Sequence changes in a 74-residue minibinder against carbonic anhydrase, and what each does at the interface

The target is a carbonic anhydrase from leotiomyceta, possibly one domain of the full protein.

Target sequence: MPKIFIDATVVRSCAGRITPQLENLMFLDHVLQISDVMIMHHTDCSAEIWKNDDVRRDLNQRAPEHNEKIEQLKLPGFDDLLQSVREDVQIVRDSPFIRKELADRTRGFVYDIKSGVVTPVE

Starting binder sequence, the first template: MSEEEIEEKLEELRKVFQQILDYFEKEDSKENKELAKKFKRFMEEILEEDPEEAVEMMEDLKSGSMIILFKKGS

Predicted complex (target, then binder):
């Protein structure tokens, strides 16, 4: 279980991506009754730093017999910061296992680590 | 980590949280006003009462990941 504060809990995920945490969201919603989701992506988690192709190449070198599974992995890297947030919000909204009320209150932000500016994503 | 470095990270996190709080406080909906209250308590709890968590969160913001889940009806 993540650390739980009075009003919130923080879930940590590579690049802030929601996909690897989607089942945890379902579980925590059942246990804690979640009202809102805030997703934040930032400039240092971009594809420039976290290159999906390099990870796939390493995995194929270590386990070449699993190439098809490796190609299907949902790795966290992204090329477009704003689009990555929109995708994650949409993943929550498209899930049949996330309550509509919670999906409707899911929103995203981008954080520019150089400027310090936080921008909501519509 | 020196005391000065800790204070810098706390101030960085406070500035991030303040921008988010300001966004929620601009919204006219009852739902967003309630979320703003929860978010304000959350940020105060971390920044004022748990500086180790605040430093870790600021490092997380610079290195990887943050998804915040707010609980219904506190």
């Amino acid at each position: 279980m993540p650390k739980i504060f009075i009003d919130a809990t923080v879930v940590r995920s590579c690049a802030g991506r929601i996909t690897p945490q989607l089942e945890n969201l379902m579980f925590l919603d059942h246990v804690l009754q979640i009202s809102d989701v805030m997703i934040m992506h930032h400039t240092d988690c971009s594809a420039e730093i976290w290159k999906n192709d390099d990870v796939r190449r390493d995995l194929n070198q270590r386990a070449p017999e699993h190439n098809e599974k490796i190609e299907q992995l949902k790795l966290p890297g992204f090329d477009d910061l704003l689009q990555s947030v929109r995708e994650d919000v949409q993943i929550v909204r498209d899930s049949p296992f996330i309550r509509k009320e919670l999906a409707d209150r899911t929103r995203g932000f981008v954080y520019d680590i150089k400027s310090g500016v936080v921008t909501p994503v519509e | 980590m020196s005391e000065e470095e800790i204070e810098e990270k706390l101030e960085e996190l406070r500035k991030v949280f303040q921008q988010i709080l300001d966004y929620f406080e601009k919204e006219d909906s009852k739902e967003n006003k309630e979320l703003a209250k929860k978010f304000k308590r959350f940020m105060e709890e971390i920044l004022e009462e748990d500086p180790e968590e605040a430093v870790e969160m600021m490092e997380d913001l610079k290195s990887g990941s943050m998804i915040i889940l707010f609980k219904k009806g506190s």

Every structure and every outcome below is computed, not measured: the effect of each sequence change is read from how a structure prediction model rates the interface.

The first mutant carries a single substitution in the binder's only strand, leucine 69 to proline. Predicted binding is weaker, so the template stays as it is. In the template, Leu69 reaches into a greasy pocket of the target formed by Thr9, Val11, Leu25, Leu28, Ile34 and Val37, while its backbone hydrogen-bonds with the backbone of Thr9. Pro69 keeps that backbone bond but no longer touches Leu28 or Val37. The likely reason is size: proline's compact ring fills less of a pocket that suits a longer hydrophobic side chain.

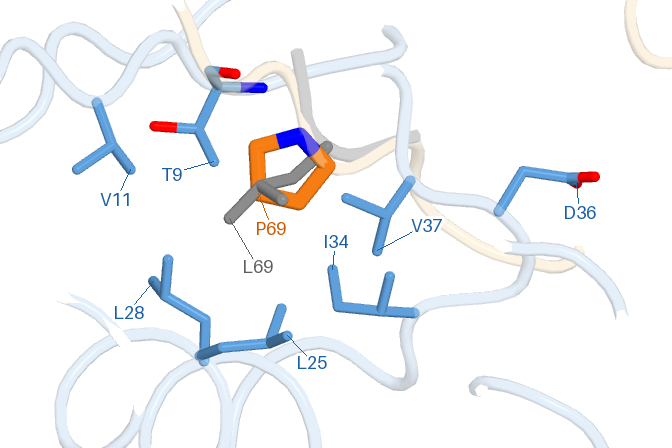
Close-up of leucine 69 to proline, with the old side chain in gray, the new one in orange and target residues including Val11, Leu25, Leu28 and Val37 in blue. Here and below, any dashes link polar atoms that lie close in one sampled model; the text follows the consensus of the predictions, so the two can differ.

The next mutant changes helix 2 of the binder, glutamate 31 to glutamine. Predicted affinity stays about the same, and the template is kept. Glu31 lies against the target's Arg105. Gln31 still does, and adds a hydrogen bond to it. Glutamine gives up the negative charge that would suit an arginine, so the new bond may simply offset that loss.

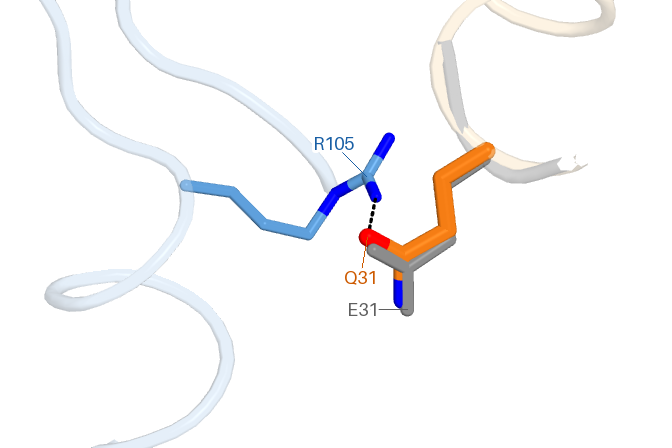
Close-up of glutamate 31 to glutamine beside the target's Arg105.

In the loop just before the binder's strand, the substitution is serine 65 to glycine. The predicted effect is positive, and this mutant becomes the template. Ser65 makes only marginal contact with the target's Arg12, Ser13 and Gly16; Gly65 is just as lightly placed, now near Ala15, Gly16, Met40, His41 and His42. Elsewhere, the binder's Val16 gains contact with Met40, while Ile20 loses Val118 and Gly64 loses a backbone bond with Gly16. These mixed changes don't explain the gain. One possibility is that the smaller residue is easier to fit in this close-packed spot.

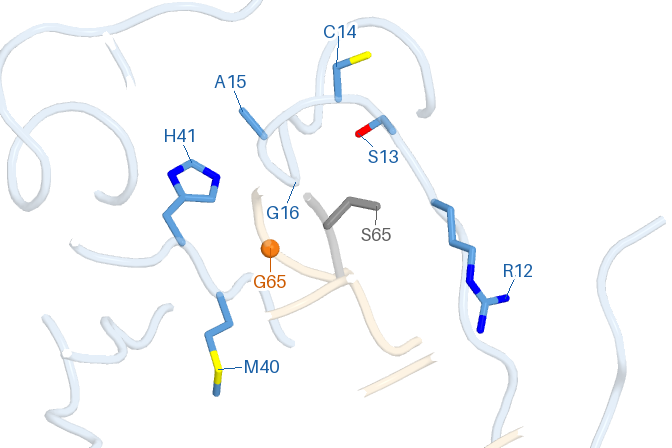
Close-up of serine 65 to glycine, with target residues including Arg12, Ser13, Gly16 and Met40.

Two substitutions come together in the following mutant: valine 16 to lysine in helix 1 and phenylalanine 70 to isoleucine in the strand. Predicted affinity decreases, and the template is unchanged. Val16 packs against the target's Met40, Tyr111 and Val118, whereas Lys16 keeps only Tyr111. Phe70 covers Ala8, Asp36 and Met38; Ile70 loses Ala8 but keeps the backbone bonds with Ser35 and Asp36. A charged lysine is probably a poor match for a hydrophobic patch, and isoleucine is smaller than phenylalanine, but the pair can't be separated here.

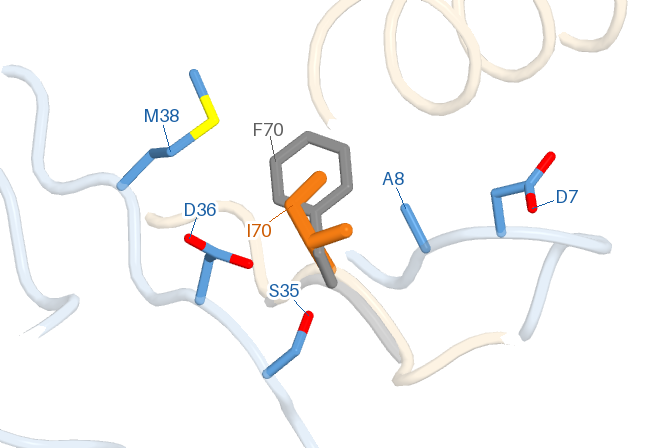
Close-up of phenylalanine 70 to isoleucine, with target residues including Ala8, Ser35, Asp36 and Met38.

Another double mutant combines phenylalanine 42 to tyrosine, in helix 2, with glutamate 53 to arginine, in helix 3. Predicted binding is weaker, so neither substitution is carried forward. Phe42 sits among the target's Phe5, Ala8 and Val10, and Tyr42 retains only Ala8. Glu53 touches Phe5 and forms a salt bridge with Arg12; Arg53 has no steady contact with the target. The charge reversal is the plainest likely problem, since it sets a positive side chain near a positive Arg12, though the lost packing at position 42 may matter as well.

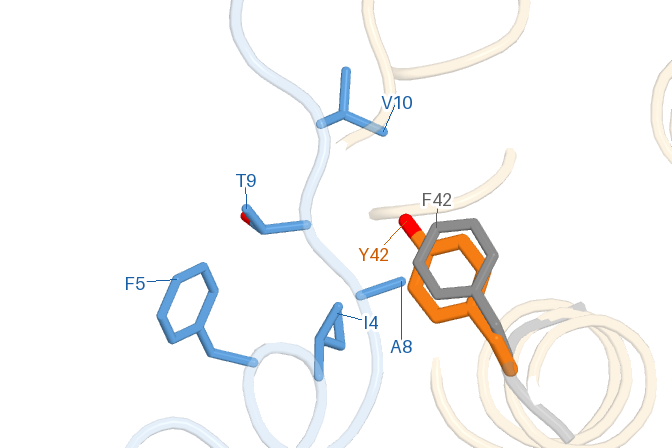
Close-up of phenylalanine 42 to tyrosine, with target residues including Phe5, Ala8 and Val10.

The loop is revisited with glycine 64 to asparagine plus glycine 65 to serine, the latter restoring the original residue. The predicted effect is negative, and the template keeps both glycines. The backbone at position 64 bonds to His42 before and after. Ser65 looks better connected than Gly65 on paper, with side-chain hydrogen bonds to the backbone of Met40 and His42 and packing on His41. Meanwhile, Val16 and Leu61 of the binder both lose contact with Met40. The added bonds evidently don't settle the matter; the result agrees with the earlier preference for glycine at 65, but asparagine 64 is a second variable.

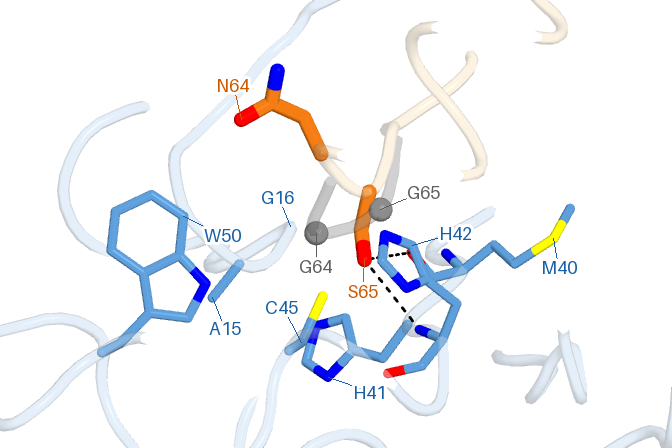
Close-up of glycine 65 to serine and glycine 64 to asparagine, with target residues including Ala15, Gly16, Met40 and His42.

Next come phenylalanine 24 to glutamate in helix 1 and isoleucine 67 to arginine in the strand. This pair is predicted to bind less strongly, and the template stands. Phe24 packs on the target's Met38, Arg107 and Phe109. Glu24 gives up Phe109 but gains a salt bridge with Arg107. Ile67 packs on Val11, Gly16, Ile18 and Gln21; Arg67 trades much of that for a salt bridge with Asp88 and hydrogen bonds to Ser13, Gln21 and the backbone of Gly16. So the mutant gains polar contacts and still falls behind. A fair inference is that new charge pairs don't repay the hydrophobic packing given up, though the two sites can't be judged separately.

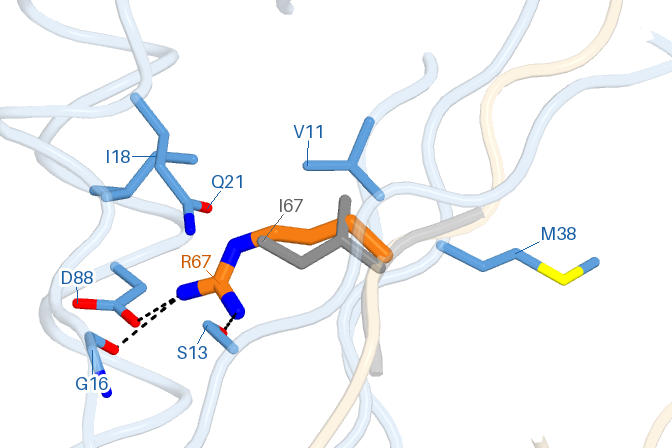
Close-up of isoleucine 67 to arginine, with target residues including Val11, Ile18, Gln21 and Asp88.

In helix 3, the substitution is methionine 57 to isoleucine. Predicted affinity is essentially level, and the template is retained. Met57 packs on the target's Val10, and so does Ile57. One hydrophobic side chain replaces another with the same neighbor, which fits the flat result.

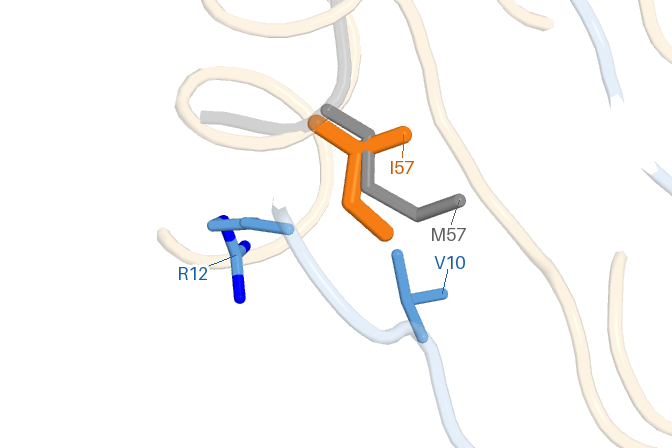
Close-up of methionine 57 to isoleucine, with the target's Val10 and Arg12.

The next mutant pairs aspartate 50 to tyrosine, in the loop between helices 2 and 3, with glycine 64 to asparagine. Predicted binding is stronger, and both substitutions enter the template. Asp50 forms a salt bridge with the target's Lys3; Tyr50 instead lays its ring on Lys3 and Phe5. At position 64, the backbone bond to His42 gives way to backbone bonds with Ala15 and Gly16. An aromatic side chain suits a neighbor like Phe5, which may explain part of the gain, but the mutant doesn't show how the credit is shared. It does show that asparagine 64 can sit in an improved design when position 65 stays glycine.

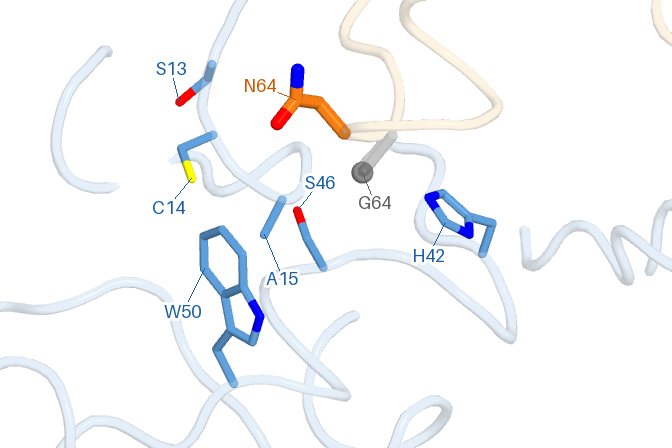
Close-up of glycine 64 to asparagine, with target residues including Ser13, Ala15 and His42.

Isoleucine 20 to leucine, in helix 1, is then combined with leucine 69 to methionine, in the strand. The predicted effect is neutral, so the template doesn't change. Leu20 keeps the contacts of Ile20 with the target's Met38, Met40 and Phe109 and adds Val118. Met69 holds on to Thr9, Val11, Leu25 and Ile34 but loses Leu28 and Val37, the same contacts proline loses there. Both substitutions swap one hydrophobic side chain for another, which probably keeps the cost low; a small gain at one site could also be hiding a small loss at the other.

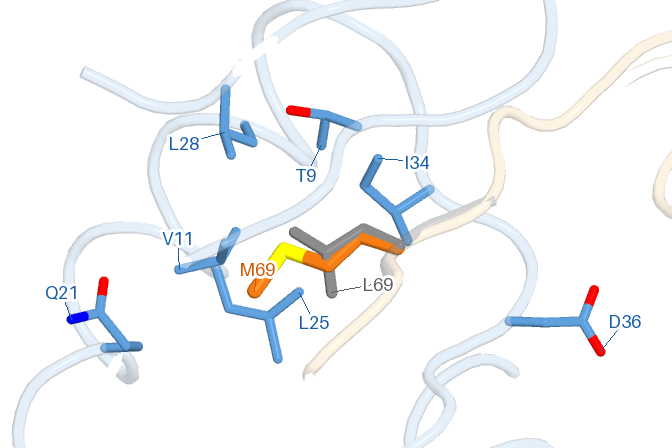
Close-up of leucine 69 to methionine, with target residues including Val11, Leu25, Leu28 and Ile34.

The following mutant returns asparagine 64 to glycine and changes phenylalanine 70 to methionine. Predicted affinity is about equal to the template's, which is kept. Gly64 goes back to a backbone bond with His42 in place of those with Ala15 and Gly16. Met70 preserves everything Phe70 touches, namely Ala8, Asp36 and Met38 plus the backbone bonds with Ser35 and Asp36, and also reaches Asp7. Methionine is long and flexible, which may be why it covers this surface as fully as the aromatic ring.

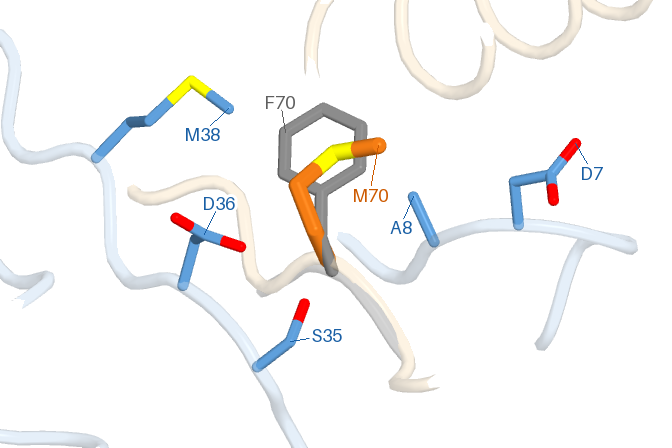
Close-up of phenylalanine 70 to methionine, with target residues including Asp7, Ala8, Asp36 and Met38.

Both ends of the strand region change in the next mutant: methionine 66 to asparagine and lysine 72 to valine. Predicted affinity decreases, and the template is left alone. Asn66 keeps the backbone pairing with the target's Met40 and gains contact with Val10. Val72 keeps its backbone bond with Gln33, still packs on Gln33 and Ser35, and adds Ile34. Nothing at either site looks worse, so the direct contacts don't explain the drop. Elsewhere, Val16 loses Met40 and Ile67 loses Val11, which may be part of it.

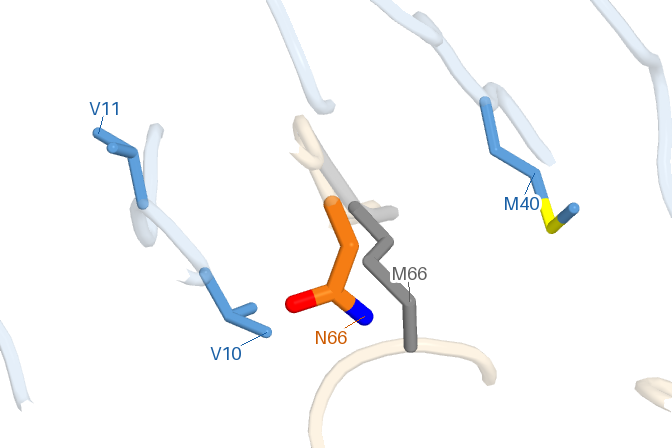
Close-up of methionine 66 to asparagine, with the target's Val10, Val11 and Met40.

Lysine 38 to glutamate, in helix 2, is tested together with phenylalanine 70 to leucine. Predicted binding is weaker, and the template remains. Lys38 lies on the target's Asp7 and hydrogen-bonds to Ser35. Glu38 loses both and ends up close to Asp36, another negative charge. Leu70 keeps the backbone bonds and its contacts with Asp36 and Met38 but drops Ala8, as isoleucine does. Repulsion between like charges is a likely contributor, with the smaller side chain at 70 a possible second one.

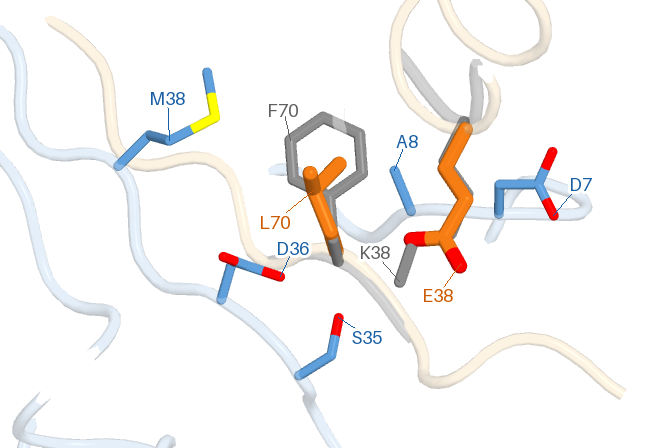
Close-up of phenylalanine 70 to leucine and lysine 38 to glutamate, with target residues including Asp7, Ala8, Ser35 and Asp36.

Two substitutions already seen in other company now meet: isoleucine 20 to leucine and phenylalanine 70 to methionine. The predicted effect is positive, and the mutant becomes the template. Leu20 stays on the target's Met40 and Phe109 but leaves Met38, while the binder's Ile68 picks up Met38. Met70 again covers Asp7, Ala8, Asp36 and Met38 with its backbone bonds intact. The broader reach of methionine may help, but each substitution was neutral in its earlier pairing, so the gain belongs to the combination.

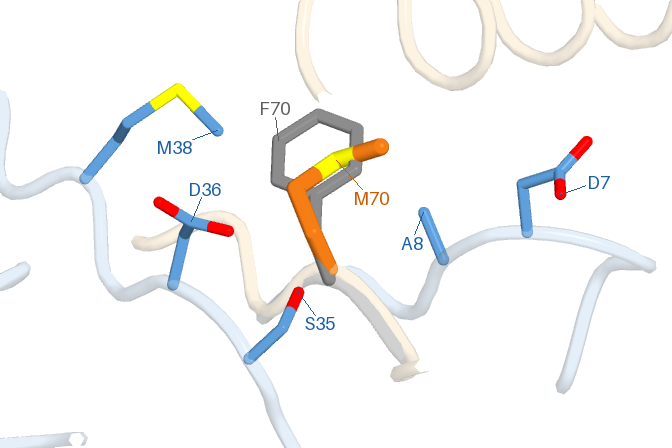
Close-up of phenylalanine 70 to methionine, with target residues including Asp7, Ala8, Ser35 and Met38.

Glutamate 31 to methionine and asparagine 64 to glutamate make up another double mutant. Predicted affinity barely moves, and the template holds. Glu31 only grazes the target's Arg105 here, and Met31 packs on it more firmly. Glu64 keeps the backbone bond with Gly16 and adds contact with Ser13. The extra contacts bring no predicted benefit, perhaps because both positions lie at forgiving parts of the interface.

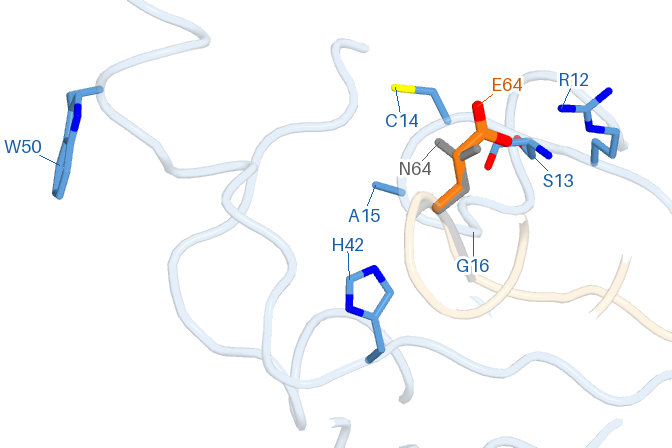
Close-up of asparagine 64 to glutamate, with target residues including Arg12, Ser13, Gly16 and His42.

Isoleucine 68 to valine is a single substitution in the middle of the strand. Predicted binding is unchanged to any useful degree, and the template is kept. Val68 holds the same backbone bonds with the target's Met38 and the same packing on it. The side chain is slightly smaller but equally hydrophobic, which fits the level outcome.

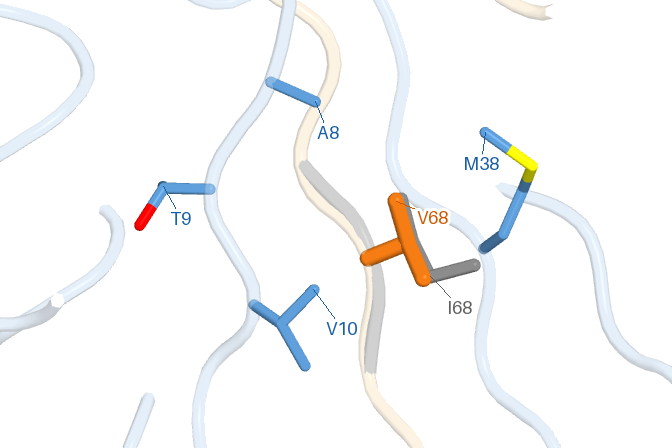
Close-up of isoleucine 68 to valine, with target residues including Thr9, Val10 and Met38.

The best design overall is therefore the isoleucine 20 to leucine, phenylalanine 70 to methionine mutant, which also carries tyrosine 50, asparagine 64 and glycine 65. Its predicted binding is far stronger than that of the starting binder.

Best binder sequence: MSEEEIEEKLEELRKVFQQLLDYFEKEDSKENKELAKKFKRFMEEILEEYPEEAVEMMEDLKSNGMIILMKKGS

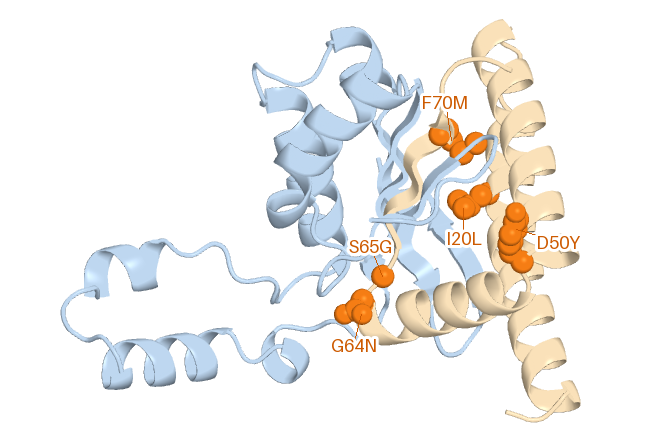
The whole final complex, with the target in pale blue, the binder in pale orange and the side chains that differ from the start as orange spheres.

What do the predictions favor against this target? First, a binder strand, residues 66 to 71, that pairs backbone to backbone with the target and places hydrophobic side chains along it. Position 69 wants a long hydrophobic residue: leucine fills the pocket best, proline is predicted to be worse, and methionine is tolerated alongside leucine 20. Position 70 favors a side chain that reaches Ala8. Phenylalanine and methionine both do; isoleucine and leucine don't, and both appear in weaker mutants, though each time with a risky charge change elsewhere. Position 68 accepts isoleucine or valine, and position 67 is probably best left hydrophobic.

Second, the helices should keep a greasy face toward Met38, Met40, Phe109, Tyr111 and Val118, using Val16, Leu20 and Phe24, with Phe42 doing similar work near Phe5 and Ala8. Charged residues at 16 and 24 appear only in weaker mutants, always with a partner substitution. An aromatic residue at 50 looks useful beside Lys3 and Phe5, though it was only tested together with asparagine 64.

Third, charges should complement the target. Lys38 and Arg41 suit Asp7, and Asp60 suits Arg12. Reversing the charge at 38 or 53 coincides with weaker predicted binding, so it is best avoided. Glycine is the better-supported choice at 65, while positions 31, 57 and 64 seem tolerant and are reasonable places to change the sequence for other reasons.